# Editing a nanobody against a Leptospira DUF3347 protein

The target is a DUF3347 domain-containing protein from Leptospira, or possibly one domain of it: MHLHFRILKISVLTTIFLSFGSAFAHKGKPTFVLEEFSRLTDRIDLENENRTDVSALETLLEKGGEKEKDSEVFRKALPLVRTLGRTSDPKIKQKLYSDLVSLFERILGYHDRSGAILYHCPKSGKEWITNSPNVQNPFDRRNPSCIQKME

The starting binder is a nanobody: EVQLVESGGGVVQPGRSLRLSCAASGFDLSDYLMHWVRQAPGKGLEWIGNIDGDGDTDYNPSLKSLVTISRDDSTNTLYLQMNSLRAEDTAIYYCARALGSGFGGEVTRRVESWGKGTLVTVSS

Co-folded model of the target and the binder:
């Protein structure tokens, strides 16, 4: 059940108070993780048997989060990212990638300035997260018509 | 406008088979990923399986040998065939238009629509 619109409208900006001592806006750790996950989305090959370079994302997750929610997400995501980097099987990669999307969705807009957005294909039910200006469906990159923003 | 109506539930003896139906209106089943889920008394939601727009199915591993999901596009109706029913299969069964990944009772976190359910009681 989706409650995103009711809960995520809370905007805010309690981080503004934390940033006040530095005089400028602060990018939370979700920003960096979601920027790197967006780059992973744009390059990952979910259709063929090959390995995925996850080293940059793994390093960011190992540093841990700043708050309770992002720390929990990072802790749960880390073993999935490690396993994703060790497997070549497309079906296993798709499952691991999809599980990561479900985790990272929880921090979209939560101390997050990456611009990453959740997309989906209604026909397949697949979902992905990216901030790319040229969005592709990583589950079927040749099918541009099966791309919708998640509302 | 989007509506899903489950039917075919009732009281059935252990070991028997039952086919549930889900009539969809307001959209074509072939354009969406569709799921069957159930909720036993006092339990959370349990994912049974899904069928995508191309007709490919995926199932909860614990139920895979007992269930089959199919679709009739000419009547826009989704089906759940259940075999060798057991008392633990007593539940309200729902069809759902939903997105996302995962298994078990949490697969429906992105439910766009679902029906009112149909009760199946397996009792001797």
């Amino acid at each position: 059940m989706h409650l995103h619109f009711r809960i995520l409208k809370i905007s805010v900006l309690t981080t503004i108070f934390l940033s006040f001592g530095s005089a400028f806006a602060h990018k939370g750790k979700p920003t960096f993780v979601l920027e790197e996950f967006s780059r992973l989305t744009d390059r990952i090959d979910l259709e063929n048997e090959n390995r995925t370079d996850v080293s940059a994302l793994e390093t960011l997750l190992e540093k841990g989060g700043e708050k309770e929610k992002d720390s929990e997400v990072f802790r749960k995501a880390l073993p999935l990212v490690r396993t994703l980097g060790r497997t070549s099987d497309p079906k296993i990669k798709q499952k691991l990638y999809s599980d990561l999307v479900s985790l990272f969705e929880r921090i979209l807009g939560y101390h997050d300035r990456s611009g990453a957005i959740l997309y989906h294909c209604p026909k397949s039910g697949k979902e992905w997260i990216t901030n790319s200006p040229n969005v592709q469906n990583p589950f079927d990159r040749r099918n541009p018509s099966c791309i919708q923003k998640m509302e | 406008e989007v509506q899903l109506v489950e039917s075919g539930g009732g009281v059935v003896q252990p070991g028997r088979s039952l086919r549930l139906s889900c009539a969809a209106s307001g959209f074509d089943l072939s354009d969406y990923l569709m799921h069957w889920v159930r909720q036993a008394p006092g339990k959370g939601l349990e994912w049974i399986g899904n069928i995508d727009g191309d007709g490919d199915t995926d199932y909860n591993p614990s139920l895979k040998s007992l269930v089959t999901i199919s679709r009739d596009d000419s009547t826009n109706t989704l089906y759940l065939q259940m075999n060798s029913l057991r008392a633990e299969d007593t539940a309200i069964y729902y069809c759902a238009r939903a997105l996302g990944s995962g298994f078990g009772g949490e697969v429906t976190r992105r439910v766009e629509s679902w029906g009112k359910g149909t009760l199946v009681t397996v009792s001797s």

The site includes a target loop, P122 to S124, between strands carrying H120 and G125 to E127. Target M150 and helical residues from K91 to E105 also belong to it. The nanobody's CDR1 and CDR2 loops meet the target loop, while CDR3 reaches the strands and helical surface.

Each mutant is compared with the template, meaning the best design so far. Numbering is sequential along each chain, and residues belong to the binder unless marked as the target's. All structures and binding effects here come from computational prediction, with none measured in a laboratory.

## L99Y and S101G

Q: How is binding affected by L99Y and S101G?

A: Hardly at all, by prediction, so the template stays. In CDR3, L99 rests against target H120 and M150. Tyrosine keeps the first contact and trades the second for target P122, perhaps an even exchange. Position 101 only grazes the target as either serine or glycine.

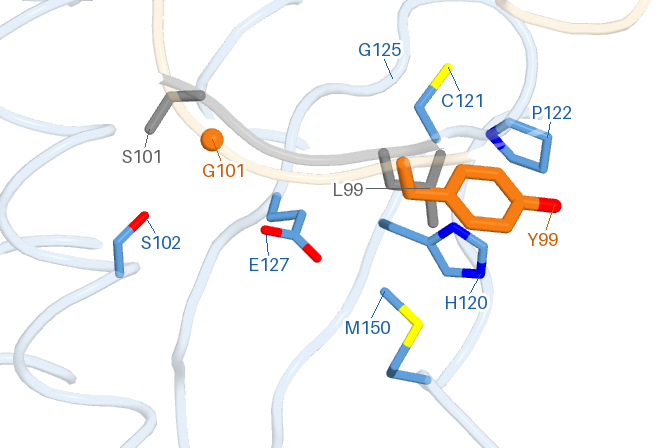
L99Y and S101G near target H120, P122 and M150, with old side chains gray, new ones orange and target residues blue. These views use one predicted model apiece and draw its polar contacts as dashes; the description keeps to bonds found in a majority of the models.

## Y32N and R109N

Q: Could Y32N and R109N weaken the interaction?

A: Yes, probably severely, and no reliable pose emerges. The ring of Y32 in CDR1 lies against target P122, a favorable kind of pairing that small, polar asparagine would struggle to replace. R109 in CDR3 has no stable contact in the template, though its edit may also contribute.

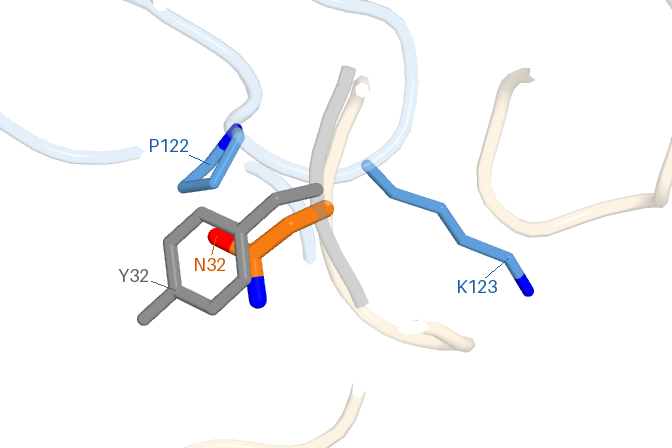
Y32N beside target P122 and K123.

## L33E, G100F and T108S

Q: Are L33E, G100F and T108S harmful or helpful?

A: Very harmful, the prediction suggests, leaving the binder's placement uncertain. L33 and G100 make backbone hydrogen bonds to target P122 and G125 respectively, and L33 also covers target S124 and G125. Glutamate may bury a charge there, while phenylalanine may crowd a close backbone approach. T108 has no regular partner to lose.

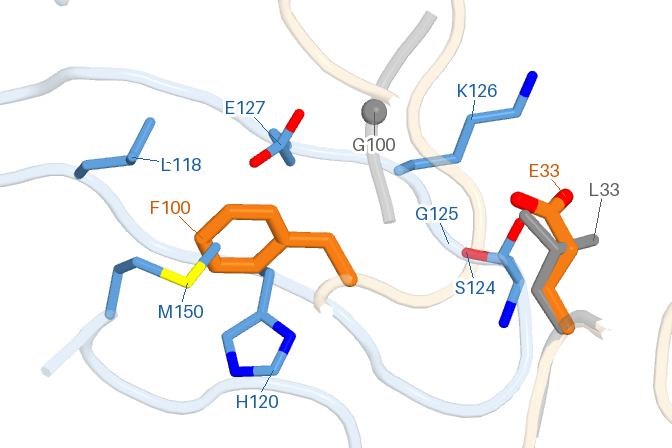
G100F and L33E laid onto the template's pose, near target H120, S124 and G125.

## D52S and S101G

Q: Would D52S and S101G compromise the binder's hold?

A: Unlikely; the hold is predicted to tighten, and this mutant becomes the template. Position 52 in CDR2 only brushes the target loop before and after. Where S101 made glancing contact, G101 forms a backbone hydrogen bond with target G125, as does its neighbor G102. Glycine's flexibility may let CDR3 settle along the strand, but S101G brought no gain alongside L99Y, so it cannot take sole credit.

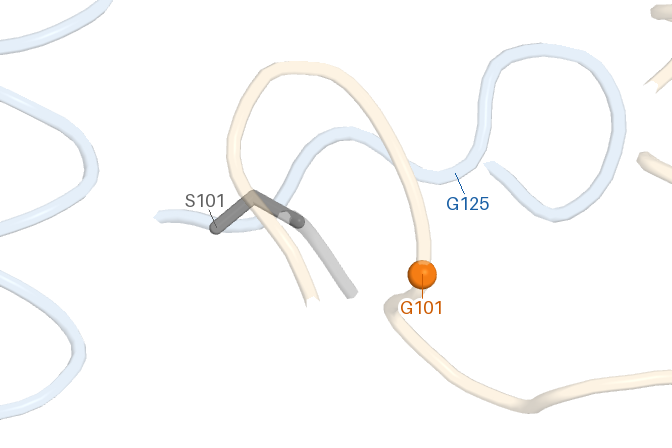
S101G beside target G125, with the old binder laid onto the new pose.

## G105L and R110H

Q: Are G105L and R110H gain-of-affinity edits?

A: No, predicted affinity falls. R110 in CDR3 forms salt bridges with target E105 and E127. The shorter, mostly neutral histidine still touches target M150 but offers the acids only hydrogen bonds. Position 105 finds no lasting partner either way. L99 gains a backbone hydrogen bond to target H120, while G102 loses its bond to target G125.

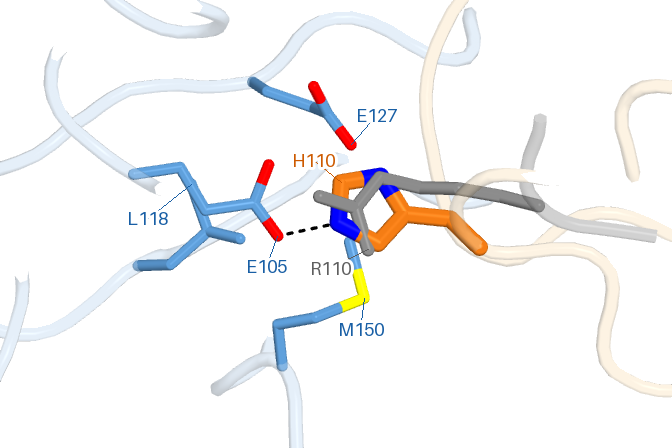
R110H among target E105, E127 and M150.

## F103Y, G105L and R110H

Q: How is binding affected by F103Y, G105L and R110H?

A: Negatively, in the prediction. This is the previous mutant plus F103Y in CDR3. Phenylalanine leans on target K95, whereas tyrosine merely skims target K126. H110 replaces arginine's salt bridges with a hydrogen bond to target E105, L105 stays unengaged, and G102 again loses its backbone bond.

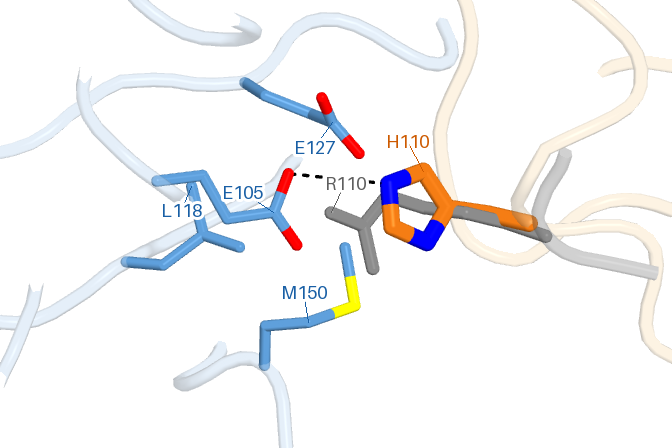
R110H in this mutant, with target E105, L118, E127 and M150.

## G100R and R110I

Q: Could G100R and R110I weaken the interaction?

A: Yes, weakening is expected. G100 makes only light contact in this template, and R100 takes over the salt bridges to target E105 and E127. However, I110 disengages and F103 leaves target K95. Supplying the same charge from another position apparently fails to make up for those losses.

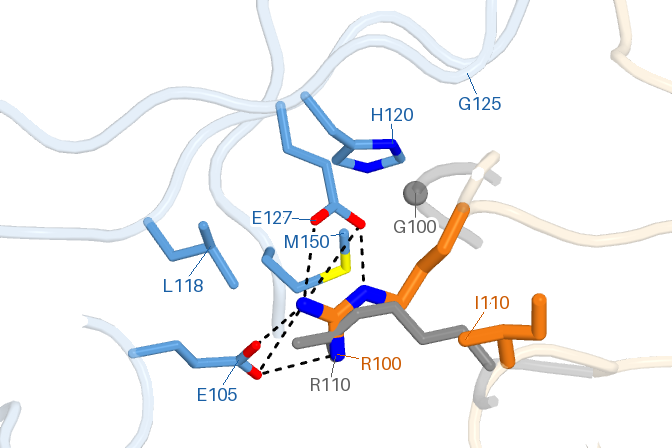
G100R and R110I near target E105, E127 and M150.

## S30D and G100T

Q: Are S30D and G100T harmful or helpful?

A: Harmful, as modelled. Position 30 in CDR1 scarcely reaches target K123 with either side chain. T100 gains packing against target E127 and L99 bonds to target H120, but the backbone bonds from D31 to target K123 and from G102 to target G125 disappear. Branched threonine may restrict a conformation that glycine allows.

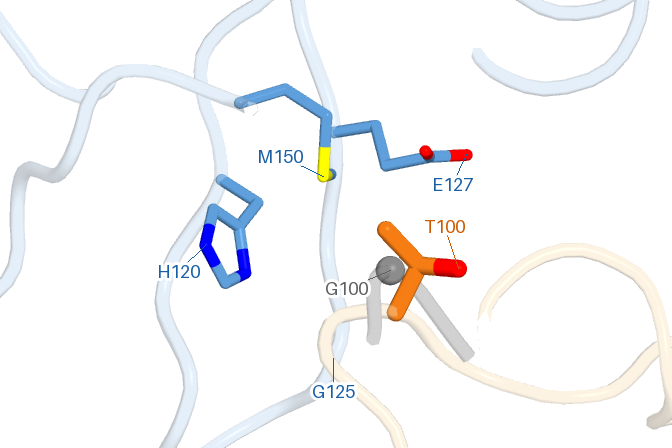
G100T near target H120, G125 and E127.

## Y32V and S52W

Q: Would Y32V and S52W compromise the binder's hold?

A: Yes, the predicted loss is large, with no dependable pose. Valine removes the ring that covers target P122, and tryptophan adds great bulk where S52 just reaches target K123. Either could spoil the fit around the target loop.

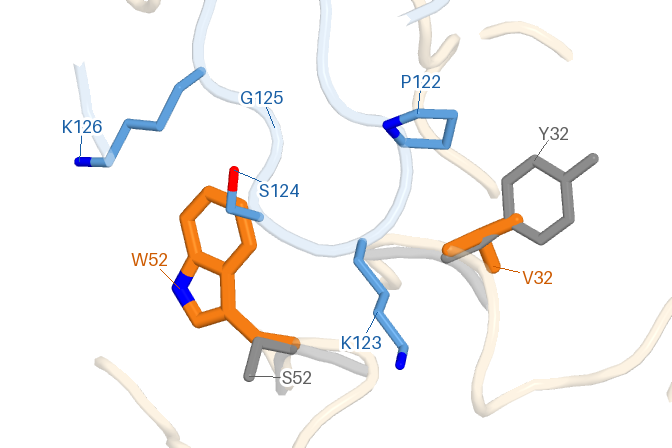
S52W and Y32V laid onto the template's pose, beside target P122 to K126.

## D31N and G53P

Q: Are D31N and G53P gain-of-affinity edits?

A: No, computed affinity drops sharply, and the binder cannot be placed reliably. Both D31 in CDR1 and G53 in CDR2 hydrogen-bond to target K123, backbone to backbone. Asparagine could preserve such a bond, but proline lacks an amide hydrogen and stiffens the chain, making it the likelier cause.

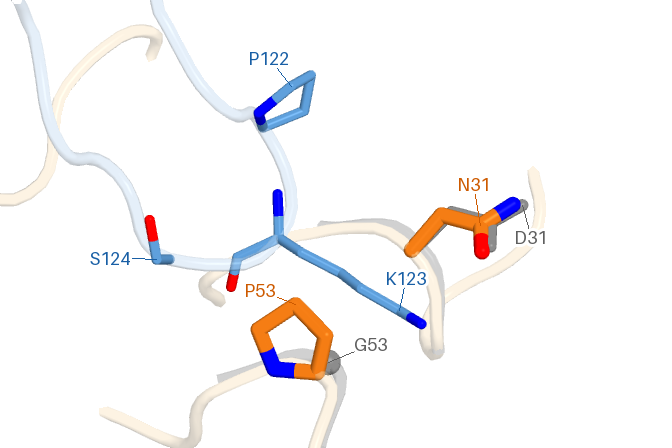
D31N and G53P laid onto the template's pose, beside target P122, K123 and S124.

## G53D and F103L

Q: How is binding affected by G53D and F103L?

A: Very negatively, according to a prediction that yields no trustworthy pose. Aspartate might seem a good match for target K123, but G53 meets that residue through the backbone, where a side chain may not fit. Leucine also removes the ring resting on target K95, so the effects cannot be separated.

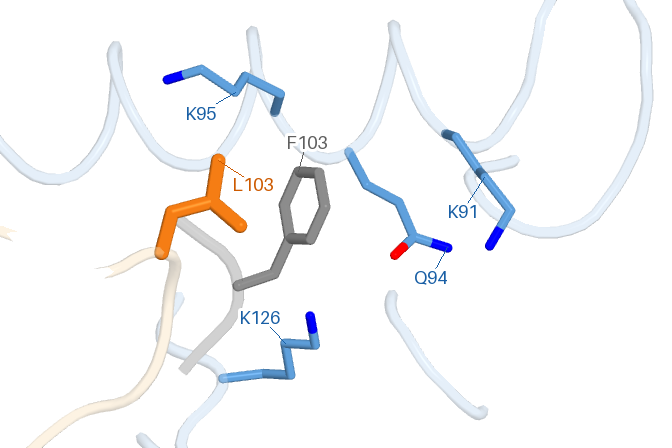
F103L laid onto the template's pose, near target K91, Q94 and K95.

## G101S, F103Y and G105L

Q: Could G101S, F103Y and G105L weaken the interaction?

A: Yes, they are predicted to weaken it. The restored S101 keeps the backbone bond to target G125 and packs there, but G102 loses its own bond. Y103 gives up target K95, L105 finds no steady partner, and R110 slips off target M150. CDR3 seems to sit less snugly overall.

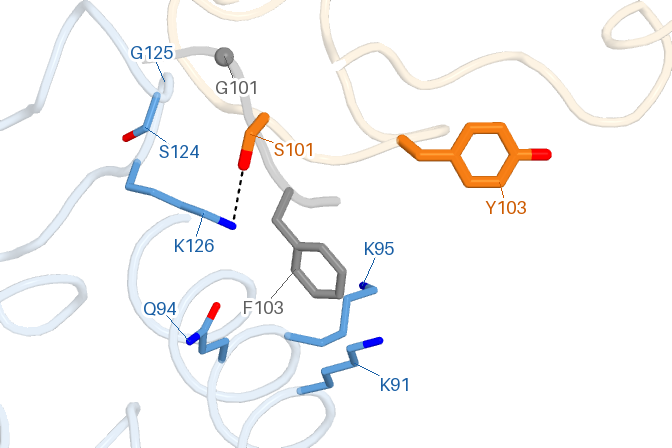
G101S and F103Y near target K95, G125 and K126.

## L99Q and R110W

Q: Are L99Q and R110W harmful or helpful?

A: Harmful, by prediction, and the pose shifts. Glutamine preserves leucine's contacts with target H120 and M150. Tryptophan retains target M150 too, but has no charge to pair with target E105 and E127. Those lost salt bridges plausibly explain the decline.

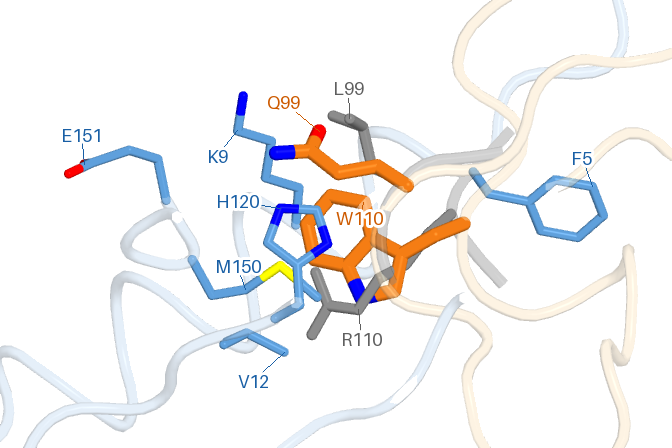
R110W and L99Q with target F5, K9, H120 and M150, the old binder laid onto the new pose.

## G102K, F103Y and G105L

Q: Would G102K, F103Y and G105L compromise the binder's hold?

A: Unlikely; the predicted hold tightens greatly, and this mutant becomes the template. K102 keeps the backbone bond to target G125 and adds packing against target G125 and K126. Y103 extends from target K95 to K91, Q94 and S98. Where G105 was idle, L105 nestles against target D99, S102 and L103, with a backbone hydrogen bond to that serine.

Elsewhere, D58 gains a salt bridge to target K95 as D54 loses one to target K123. S52 replaces L33 against target S124, and L99 bonds to target H120. F103Y and G105L appeared together in two losing mutants, so K102 may help position them against the helical surface.

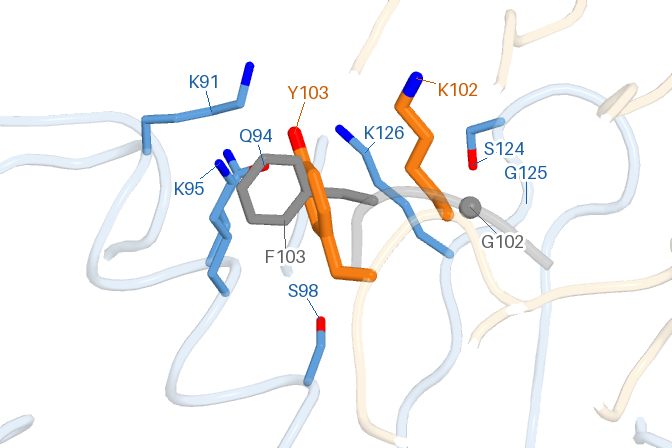
F103Y and G102K near target K91, Q94, K95, G125 and K126.

## L33E, S52Y and G53E

Q: Are L33E, S52Y and G53E gain-of-affinity edits?

A: No, modelled affinity falls steeply, and no convincing pose remains. L33 and G53 bond to the backbone of target P122 and K123 respectively, while S52 sits against target S124. Two new charges and a large ring probably overload this close-fitting region.

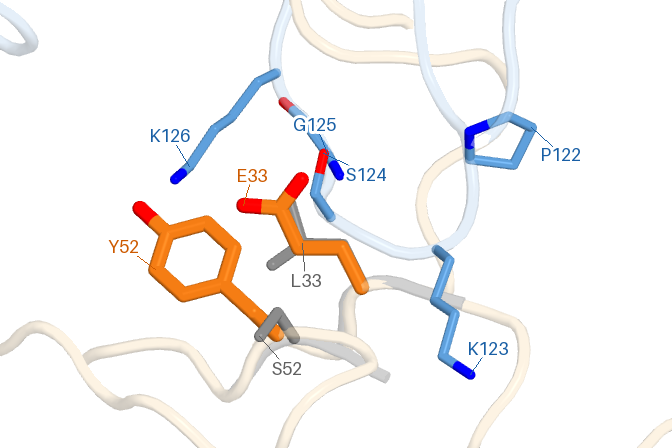
S52Y and L33E laid onto the template's pose, beside target P122 to K126.

## E106N and R110H

Q: How is binding affected by E106N and R110H?

A: Positively, in the prediction, so this mutant becomes the template. Position 106 in CDR3 has no consistent contact before or after. H110 gives up arginine's salt bridges but hydrogen-bonds to target E105 and stays against target M150.

Those contacts alone do not explain the gain. In this design, however, R109 forms salt bridges with target E105 and E127, which may be why histidine is tolerated here after featuring in earlier losses.

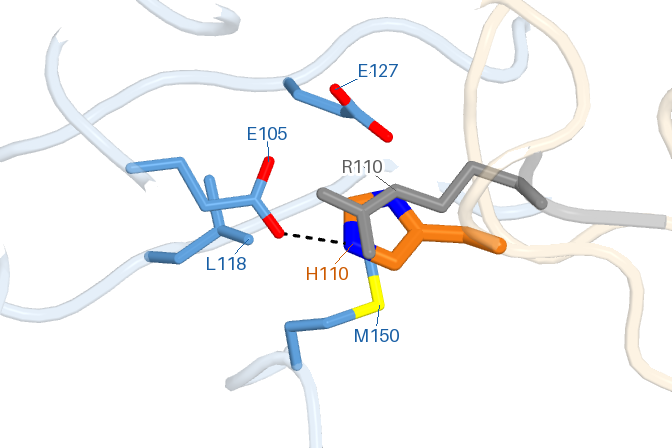
R110H beside target E105, E127 and M150.

## K102F and Y103D

Q: Could K102F and Y103D weaken the interaction?

A: Yes, a large weakening is predicted, and the pose shifts. F102 loses lysine's contacts with target G125 and K126, and D103 loses tyrosine's with target K91, Q94 and K95. D58's salt bridge also breaks, although D54's returns. Even near lysines, an acid may be a poor substitute for a ring lying along their hydrocarbon stems.

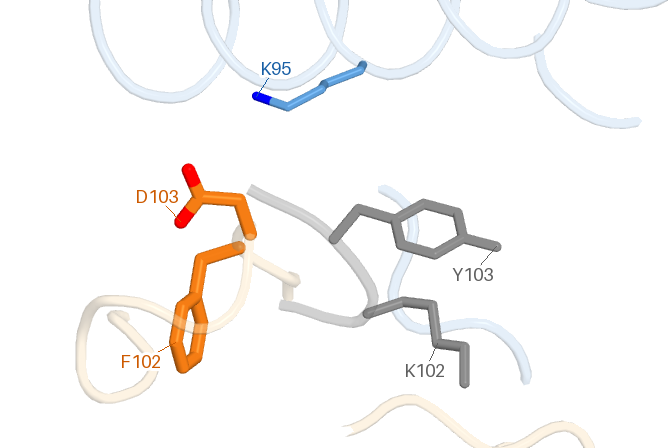
Y103D and K102F with target K95, the old binder laid onto the new pose.

## The resulting design

The best design carries D52S, S101G, G102K, F103Y, G105L, E106N and R110H: EVQLVESGGGVVQPGRSLRLSCAASGFDLSDYLMHWVRQAPGKGLEWIGNISGDGDTDYNPSLKSLVTISRDDSTNTLYLQMNSLRAEDTAIYYCARALGGKYGLNVTRHVESWGKGTLVTVSS

It is predicted to bind far better than the starting nanobody, and its interface is modelled with confidence.

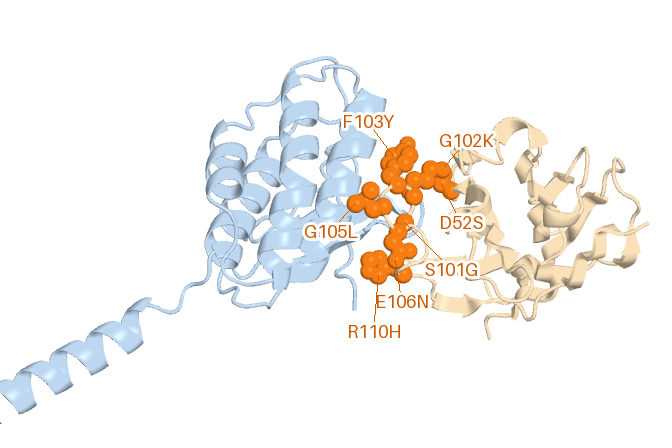
The final complex, with the target pale blue, the binder pale orange and side chains that differ from the start as orange spheres.

## What this target wants

The predictions favor close backbone pairing with target P122, K123 and G125, supplied by binder positions 31, 33, 53, 101 and 102. Around these bonds they favor aromatic Y32, hydrophobic L33, a small residue at 52, and glycine at 53, 100 and 101. L99 covers target H120 and M150, though tyrosine appears tolerable there.

Across the strand and helical surface, the favored combination is K102, aromatic Y103 and hydrophobic L105, with acidic D58 pairing with target K95. Target E105 and E127 appear to want a well-placed arginine, at 110 initially and at 109 in the final design.

The predictions argue against new bulk, charge or proline beside the target loop, against removing the rings at 32 and 103, and against leaving the target's acidic pair without a positive partner. Because every mutant combines edits, these preferences are inferences, and they can depend on the neighboring residues.